# Mutating a minibinder against a ParB/Sulfiredoxin domain-containing protein

The target is a ParB/Sulfiredoxin domain-containing protein from Alphaproteobacteria.

Target sequence: MTITQQKWPIVLIDPHRLRRHEEHDAAHACALHDAILAAGVWTTPIIVEWEDLIVMDGHHRLSVACAAGLSQVPCLMADYQSVRVESRRAEFVVTPNDIRQRARTGLLYPPKTTRHHIPSEWNSCCAVELAALRKITAPNCAWAHSLLPNPEDRCAV

Starting binder sequence: MEARIREAIRQYRAGEINLKEFARYYAMFARYFQSGDASPEERAEMRPPLREIWRLLERGMRAEMRRARRRQ

Backbone model:
Amino acid sequence: MTITQQKWPIVLIDPHRLRRHEEHDAAHACALHDAILAAGVWTTPIIVEWEDLIVMDGHHRLSVACAAGLSQVPCLMADYQSVRVESRRAEFVVTPNDIRQRARTGLLYPPKTTRHHIPSEWNSCCAVELAALRKITAPNCAWAHSLLPNPEDRCAV
Amino acid sequence: MEARIREAIRQYRAGEINLKEFARYYAMFARYFQSGDASPEERAEMRPPLREIWRLLERGMRAEMRRARRRQ
Repeated sequence: MTITQQKWPIVLIDPHRLRRHEEHDAAHACALHDAILAAGVWTTPIIVEWEDLIVMDGHHRLSVACAAGLSQVPCLMADYQSVRVESRRAEFVVTPNDIRQRARTGLLYPPKTTRHHIPSEWNSCCAVELAALRKITAPNCAWAHSLLPNPEDRCAV
Repeated sequence: MEARIREAIRQYRAGEINLKEFARYYAMFARYFQSGDASPEERAEMRPPLREIWRLLERGMRAEMRRARRRQ
């Protein structure tokens, strides 16, 4: 039995389009940056709210993608109907609407304020080489001429 | 783009494409949706069928994971 079979749909998104709702730990992001660069492979996607691109889980990985100058980062789309969230801190009210407000205004929660209930099967559910994450990808002419694009043509141009 | 998304949904529901192929189509459509190249009007048209694809994919992936656990 191979454990590398398709697990979940992964979307490559420009990391600068992702919105934070919570501050991150710079020291942890630095250590994570070094580990990812040494491995050369991105294995755990950033979990994002699908409509507004609000990071649910992966603020440190987002910082890594930006610091490494990646043009794309692997993301897994979710919504708040399927991902529950709660506060880790009694002094903060944490609801999906509060998170959207924080992301829109940039008035981020302090680190370790929100807890999103992320299914464990989303950890290490991809294997994307960093070289592929530095490429700029655009639709090609073959996509424009068919009702359904060839999935094989979705790779970097 | 909306019509391409709805055709992918039709093909998946009809069994003409499998879960992996459906996920690949979703990834391409979602990338375009988030690219900045889609106008606000186009994004509004794409939003409902993209949400439908995501929910269909989530259900299919969870069902596959449940079947894998039972085989153990």

Every structure and binding outcome here comes from computation, and none from experiment.

## The binder's helix 2 and its neighbours

What does A23→K do in helix 2 of the starting binder?

Prediction: Expected binding is about the same. Like the alanine, the lysine rests against target P9, and it adds a hydrogen bond to the backbone of target K7. A few contacts disappear elsewhere, which may offset that bond. The starting design remains the template, the best design so far and the one that receives the next mutation.

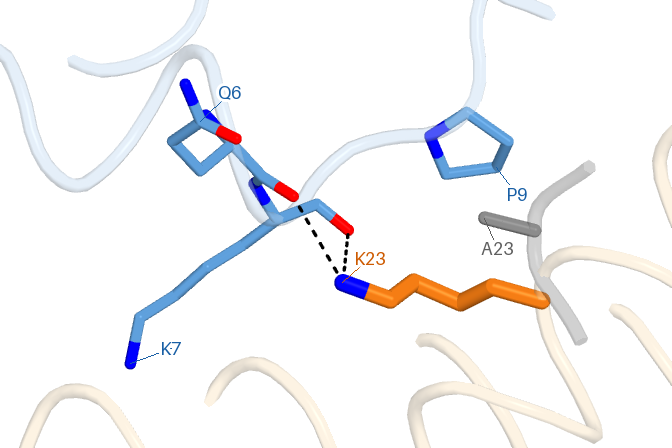
A23→K beside target Q6, K7 and P9, with the old side chain gray, the new one orange and target residues blue. Throughout, dashed lines are the polar contacts of just the one model drawn; the description keeps to bonds found in a majority of the models.

How does Q34→H fare at the end of helix 2?

Prediction: This design is expected to be a much stronger binder. Histidine keeps the glutamine's contact with target L53 and its hydrogen bonds to target R17 and the W50 backbone, while also reaching target I13 and E51. A flat ring probably fills this partly hydrophobic site better than a flexible amide, though the binder's pose also shifts. This becomes the template.

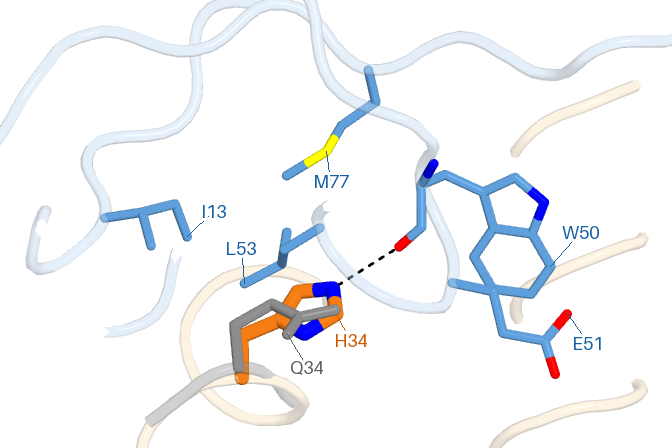
Q34→H among target I13, W50, E51, L53 and M77.

What about R31→L/M61→Q, in helices 2 and 3?

Prediction: Predicted binding is weaker, so neither mutation is kept. Binder R31 hydrogen-bonds to target Q72 and T137 and lies against target W143; leucine trades all this for contact with target V11. Binder position 61 touches target W8 either way. Losing the arginine's polar reach is a plausible cause, but the two mutations are not tested apart.

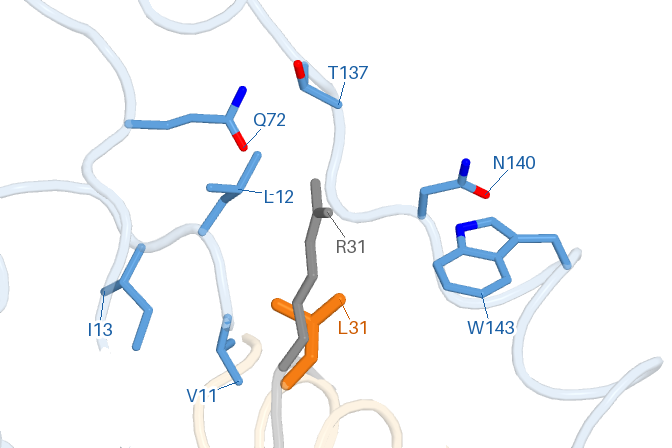
R31→L with target V11, Q72, T137 and W143 nearby.

What follows from A30→M/W54→Y, on the same two helices?

Prediction: Predicted affinity rises. Alanine reaches only target V11, whereas methionine extends to the hydrophobic target residues W50 and M77. Tyrosine gives up the tryptophan's contacts with those two, stays against target W8 and A78, and hydrogen-bonds to target S82 and the D79 backbone. The mutations may complement each other, one covering surface the other vacates. Both enter the template.

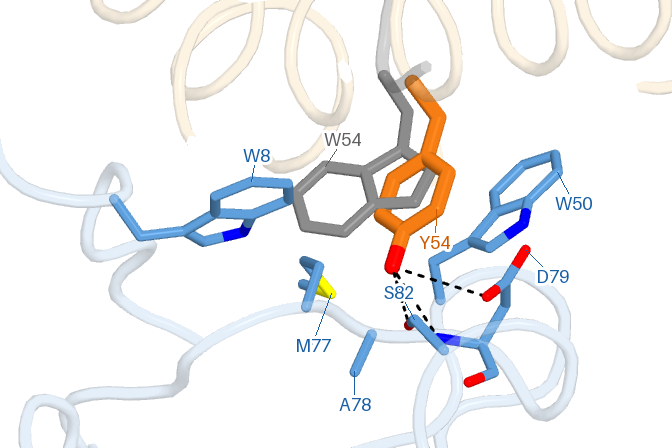
W54→Y amid target W8, W50, M77, A78, D79 and S82.

How does the binder respond to A27→V, in the middle of helix 2?

Prediction: The mutation is expected to help. Alanine only grazes target P9, I10 and V11, while valine settles against P9 and V11. Its two extra methyl groups seem to close a small gap over this nonpolar stretch. Valine is carried forward.

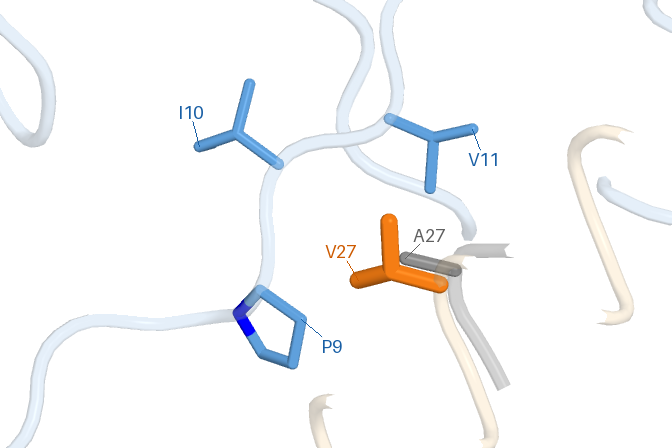
A27→V facing target P9, I10 and V11.

## Around target W50, E51 and D79

What happens with H34→F/M65→D, in helix 2 and late in helix 3?

Prediction: Predicted affinity holds about level, and the template stays. Phenylalanine loses the histidine's hydrogen bond to the target W50 backbone but lies against target I13, W50, L53 and M77, consistent with a site that suits rings. The aspartate hydrogen-bonds to target Q5 and W8, yet brings its negative charge close to target E121. Gains and losses may cancel.

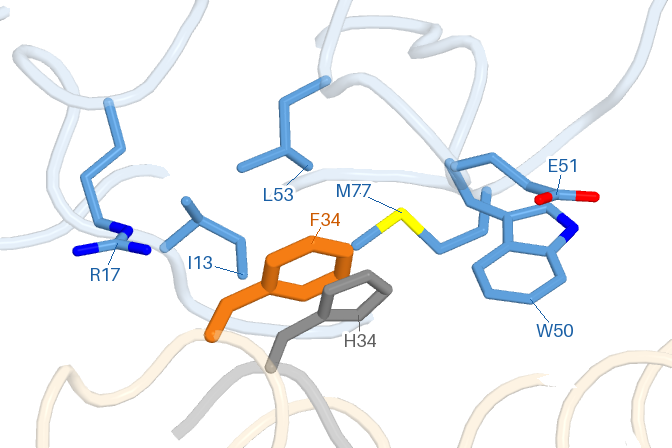
H34→F surrounded by target I13, R17, W50, E51, L53 and M77.

Where does Y32→F/Y54→W, spanning helices 2 and 3, leave the design?

Prediction: It is expected to be a weaker binder and is set aside. Without its hydroxyl, binder residue 32 loses a hydrogen bond to target H145. The tryptophan touches target W8, M77 and A78 but lacks the tyrosine's bond to the backbone of target D79. Either loss could matter, and this design alone cannot separate them.

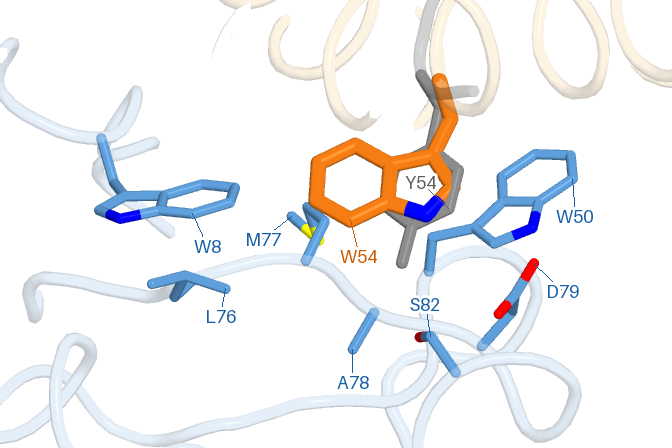
Y54→W near target W8, W50, M77, A78 and D79.

What is the effect of M28→L in helix 2 with Y54→K in helix 3?

Prediction: M28→L/Y54→K leaves predicted binding much as it was. Binder residue 28 moves from target W143 to target L147 and L148. Lysine keeps contact with target W50 and A78 and replaces the hydrogen bond to target D79 with a salt bridge. Its long carbon chain and charged tip may stand in for tyrosine's ring and hydroxyl. Neither mutation is adopted.

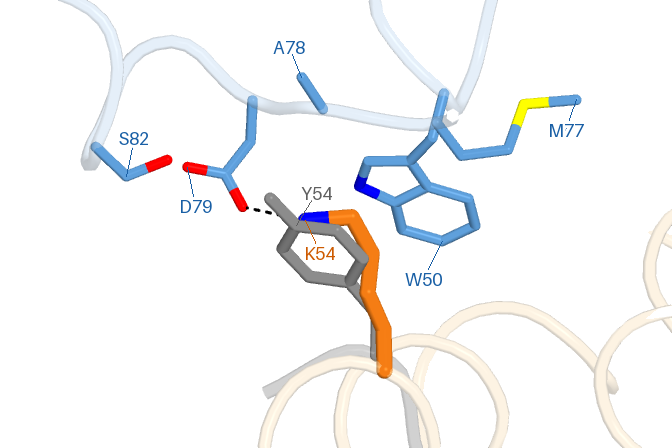
Y54→K alongside target W50, M77, A78, D79 and S82.

How does H34→E/R47→Y, in helices 2 and 3, compare with the template?

Prediction: Predicted affinity falls sharply, and the pair is dropped. In the template, binder H34 sits against target I13, E51 and L53, and binder R47 forms a salt bridge with that same E51. The variant cannot be placed reliably, so its contacts are unknown. Adding a negative charge near target E51 while removing a positive partner is a plausible explanation.

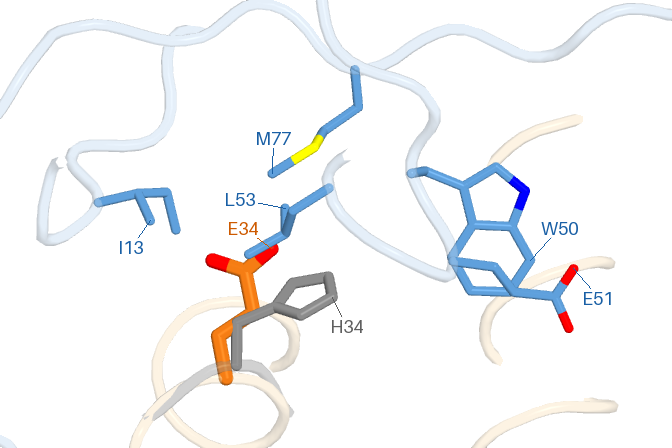
H34→E, laid onto the template's pose, with target I13, W50, E51, L53 and M77.

What does Y54→R do by itself in helix 3?

Prediction: No real change in binding is expected. Arginine lies along target W50 and A78, hydrogen-bonds to the backbone of target M77 and pairs with the charge of target D79. As with lysine, a side chain that covers this surface and offers D79 a polar partner appears sufficient. The template keeps tyrosine.

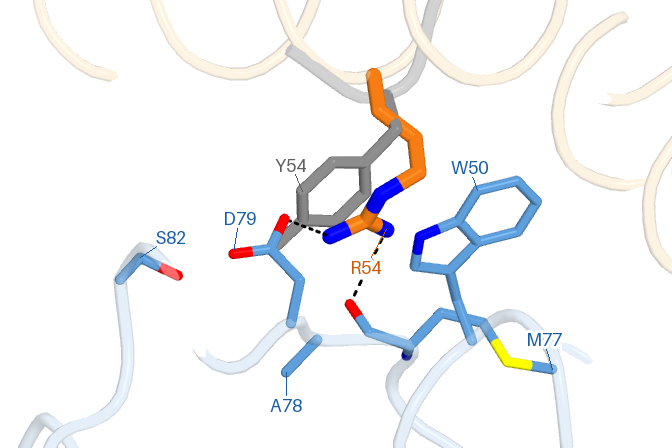
Y54→R next to target W50, M77, A78, D79 and S82.

## The rim near target H145

What comes of E42→W, early in helix 3?

Prediction: Predicted binding stays roughly the same. The glutamate only brushes target H145, and tryptophan finds no lasting partner on the target. A large hydrophobic side chain presumably offers little where it has nothing to bury against. The mutation is not kept.

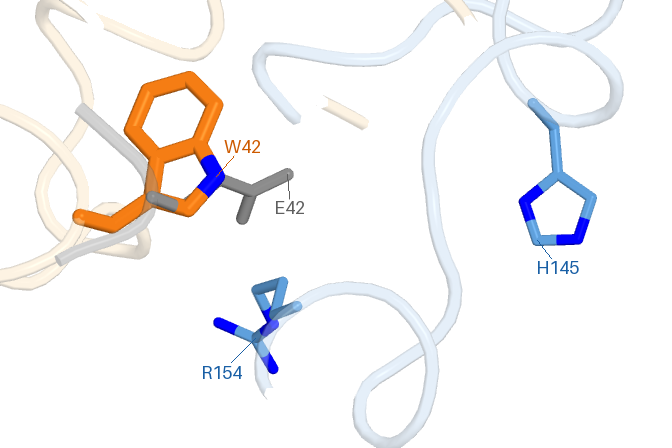
E42→W with target H145 and R154.

And Y32→F/R43→K, in helices 2 and 3?

Prediction: The pair is expected neither to help nor to hurt, so the template stands. Phenylalanine again gives up the hydrogen bond to target H145, and binder residue 43 goes from skimming target E51 to no stable contact. The H145 bond therefore looks dispensable, which points to the tryptophan as the likelier liability in Y32→F/Y54→W.

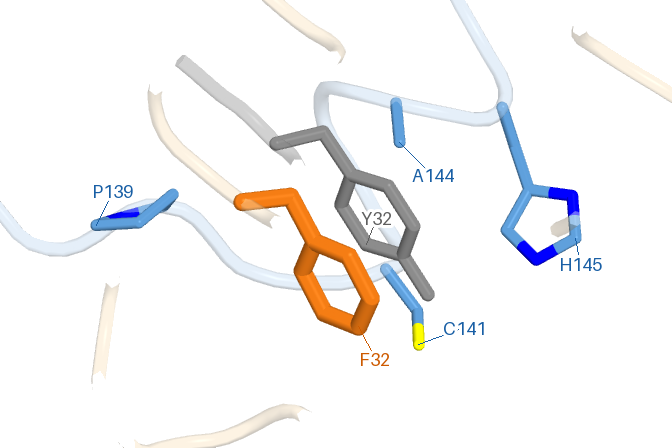
Y32→F near target P139, C141, A144 and H145.

## The face and edges of helix 2

How does V27→W play out in the middle of the helix?

Prediction: Predicted binding is far weaker. Valine fits against target P9 and V11; tryptophan holds only V11, and the binder shifts on the target. Together with the alanine result, this suggests a space with room for a small branched side chain but too tight for a double ring. Valine stays.

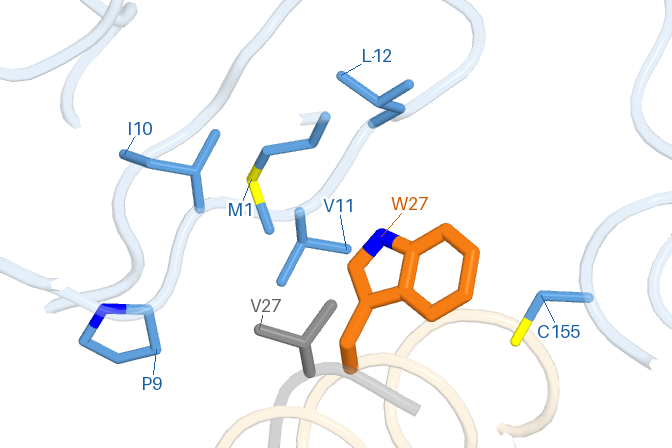
V27→W with target P9, I10, V11 and L12.

What changes with F33→Y/R62→L, in helices 2 and 3?

Prediction: Predicted affinity is essentially unmoved. Binder residue 33 remains at the fringe of target E51 with either ring. At binder position 62, leucine exchanges a glancing approach to target S82 for contact with target W8, with no evident benefit. Neither mutation goes forward.

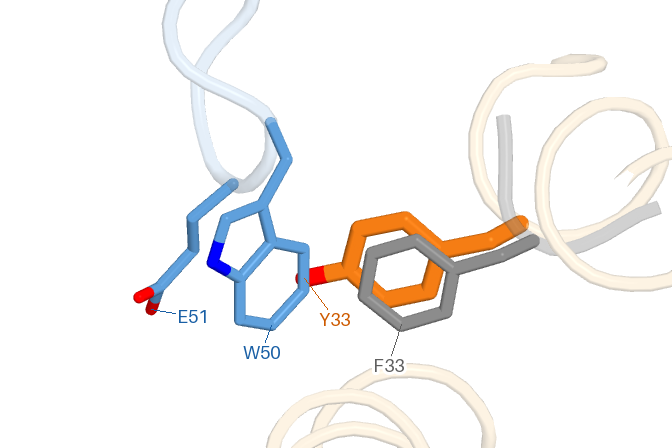
F33→Y beside target W50 and E51.

What if helix 2 carries Y32→V?

Prediction: The design is expected to bind about as well as the template, which is retained. Valine loses the hydrogen bond to target H145 and only skirts target N140, C141 and A144. Neither the hydroxyl nor the ring seems necessary at this edge position.

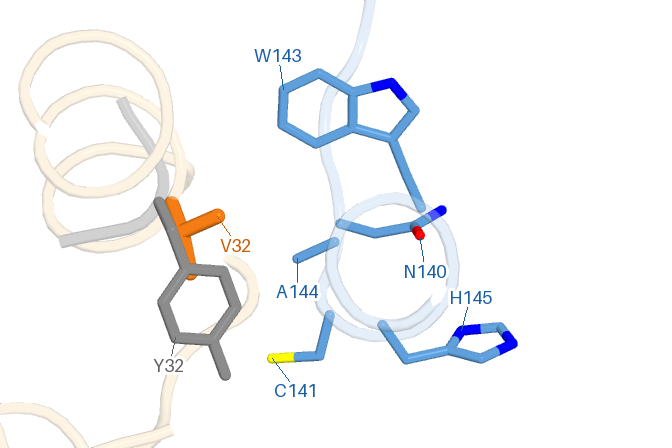
Y32→V close to target N140, C141, A144 and H145.

## Along the binder's helix 3

What is the result of R47→P?

Prediction: The mutation is expected to hurt badly and is discarded. Proline cannot make the arginine's salt bridge to target E51, and no dependable arrangement of the complex emerges. Proline also lacks the backbone NH that a helix needs for hydrogen bonding, so a distorted helix could matter as much as the missing charge.

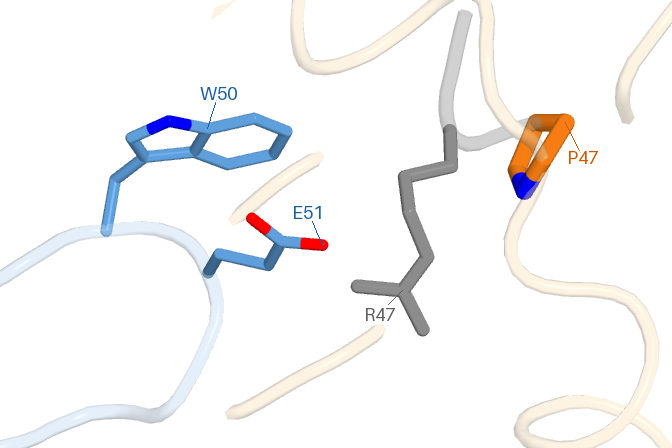
R47→P opposite target W50 and E51.

How does M1→L/M61→F do, at the binder's N-terminus and in helix 3?

Prediction: Predicted affinity falls, leaving the template in place. Binder residue 1 moves from target A144 to target H145. Phenylalanine spreads across target Q6, K7, W8 and P9, where methionine touches only W8, while binder L57 loses contact with P9. These contacts do not clearly explain the drop, but they show that touching more residues is no guarantee of improvement.

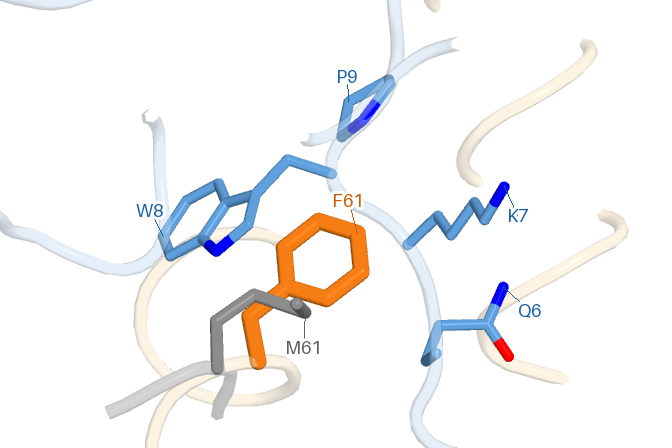
M61→F against target Q6, K7, W8 and P9.

What do the adjacent mutations L57→V/E58→M bring?

Prediction: Predicted binding is stronger. The glutamate touches target W8 and hydrogen-bonds to target S82, but sits near the like charge of target D79. Methionine gives up that bond, removes the charge and lies against both target W8 and W122. The shorter valine draws back from target P9, and the pose shifts. Less repulsion and more hydrophobic contact may explain the gain, though neither mutation is tested alone. Both join the template.

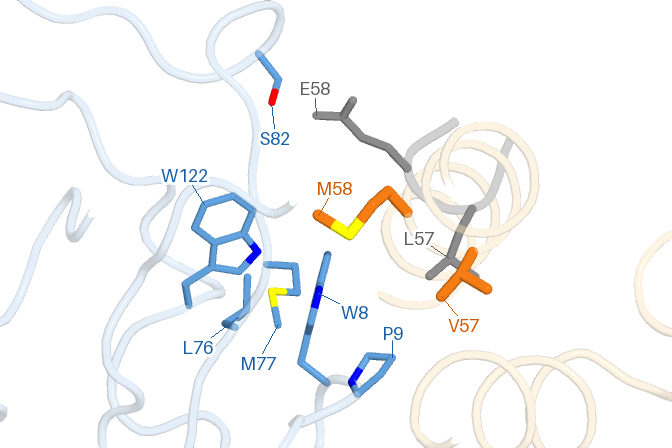
L57→V/E58→M with target W8, P9, S82 and W122.

## The whole interface

The best design carries A27→V/A30→M/Q34→H/W54→Y/L57→V/E58→M. It is expected to be a much stronger binder than the starting design, and its interface is modelled with confidence.

Final binder sequence: MEARIREAIRQYRAGEINLKEFARYYVMFMRYFHSGDASPEERAEMRPPLREIYRLVMRGMRAEMRRARRRQ

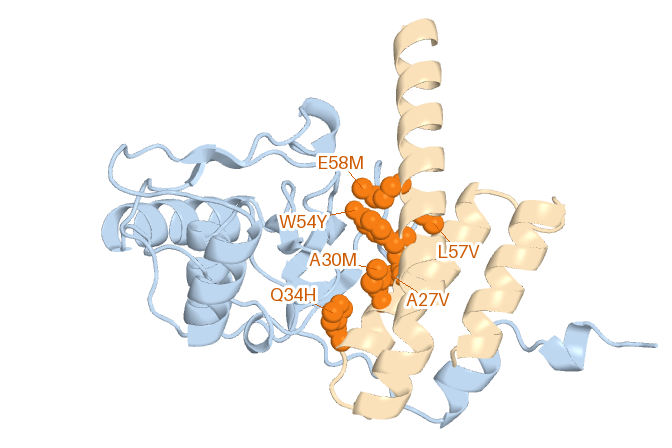
The final complex, with the target pale blue, the binder pale orange and side chains that differ from the start as orange spheres.

On binder helix 2, the predictions favor side chains sized to a mostly hydrophobic surface. Valine at 27 covers target P9, I10 and V11, and methionine at 30, introduced together with binder Y54, reaches target V11 and W50. A ring at 34 sits against target I13 and L53, with histidine giving the largest predicted gain of the series. Arginine at 31 appears worth keeping for its hydrogen bonds to target Q72 and the L12 backbone.

On binder helix 3, the favored design places arginines at 47 and 51 opposite target E51. Position 54 suits tyrosine, arginine or probably lysine, each combining surface contact with a polar link to target D79. Methionines at 58 and 61 cover the area around target W8, with valine accompanying them at 57.

The predictions argue against a bulky residue at binder position 27 and proline at 47. Less directly, since the evidence comes from paired mutations, they discourage acidic side chains near target E51 or D79, and tryptophan in place of binder Y54. The mutations tried at the binder's rim positions 32, 33, 42 and 43 offer no predicted gain.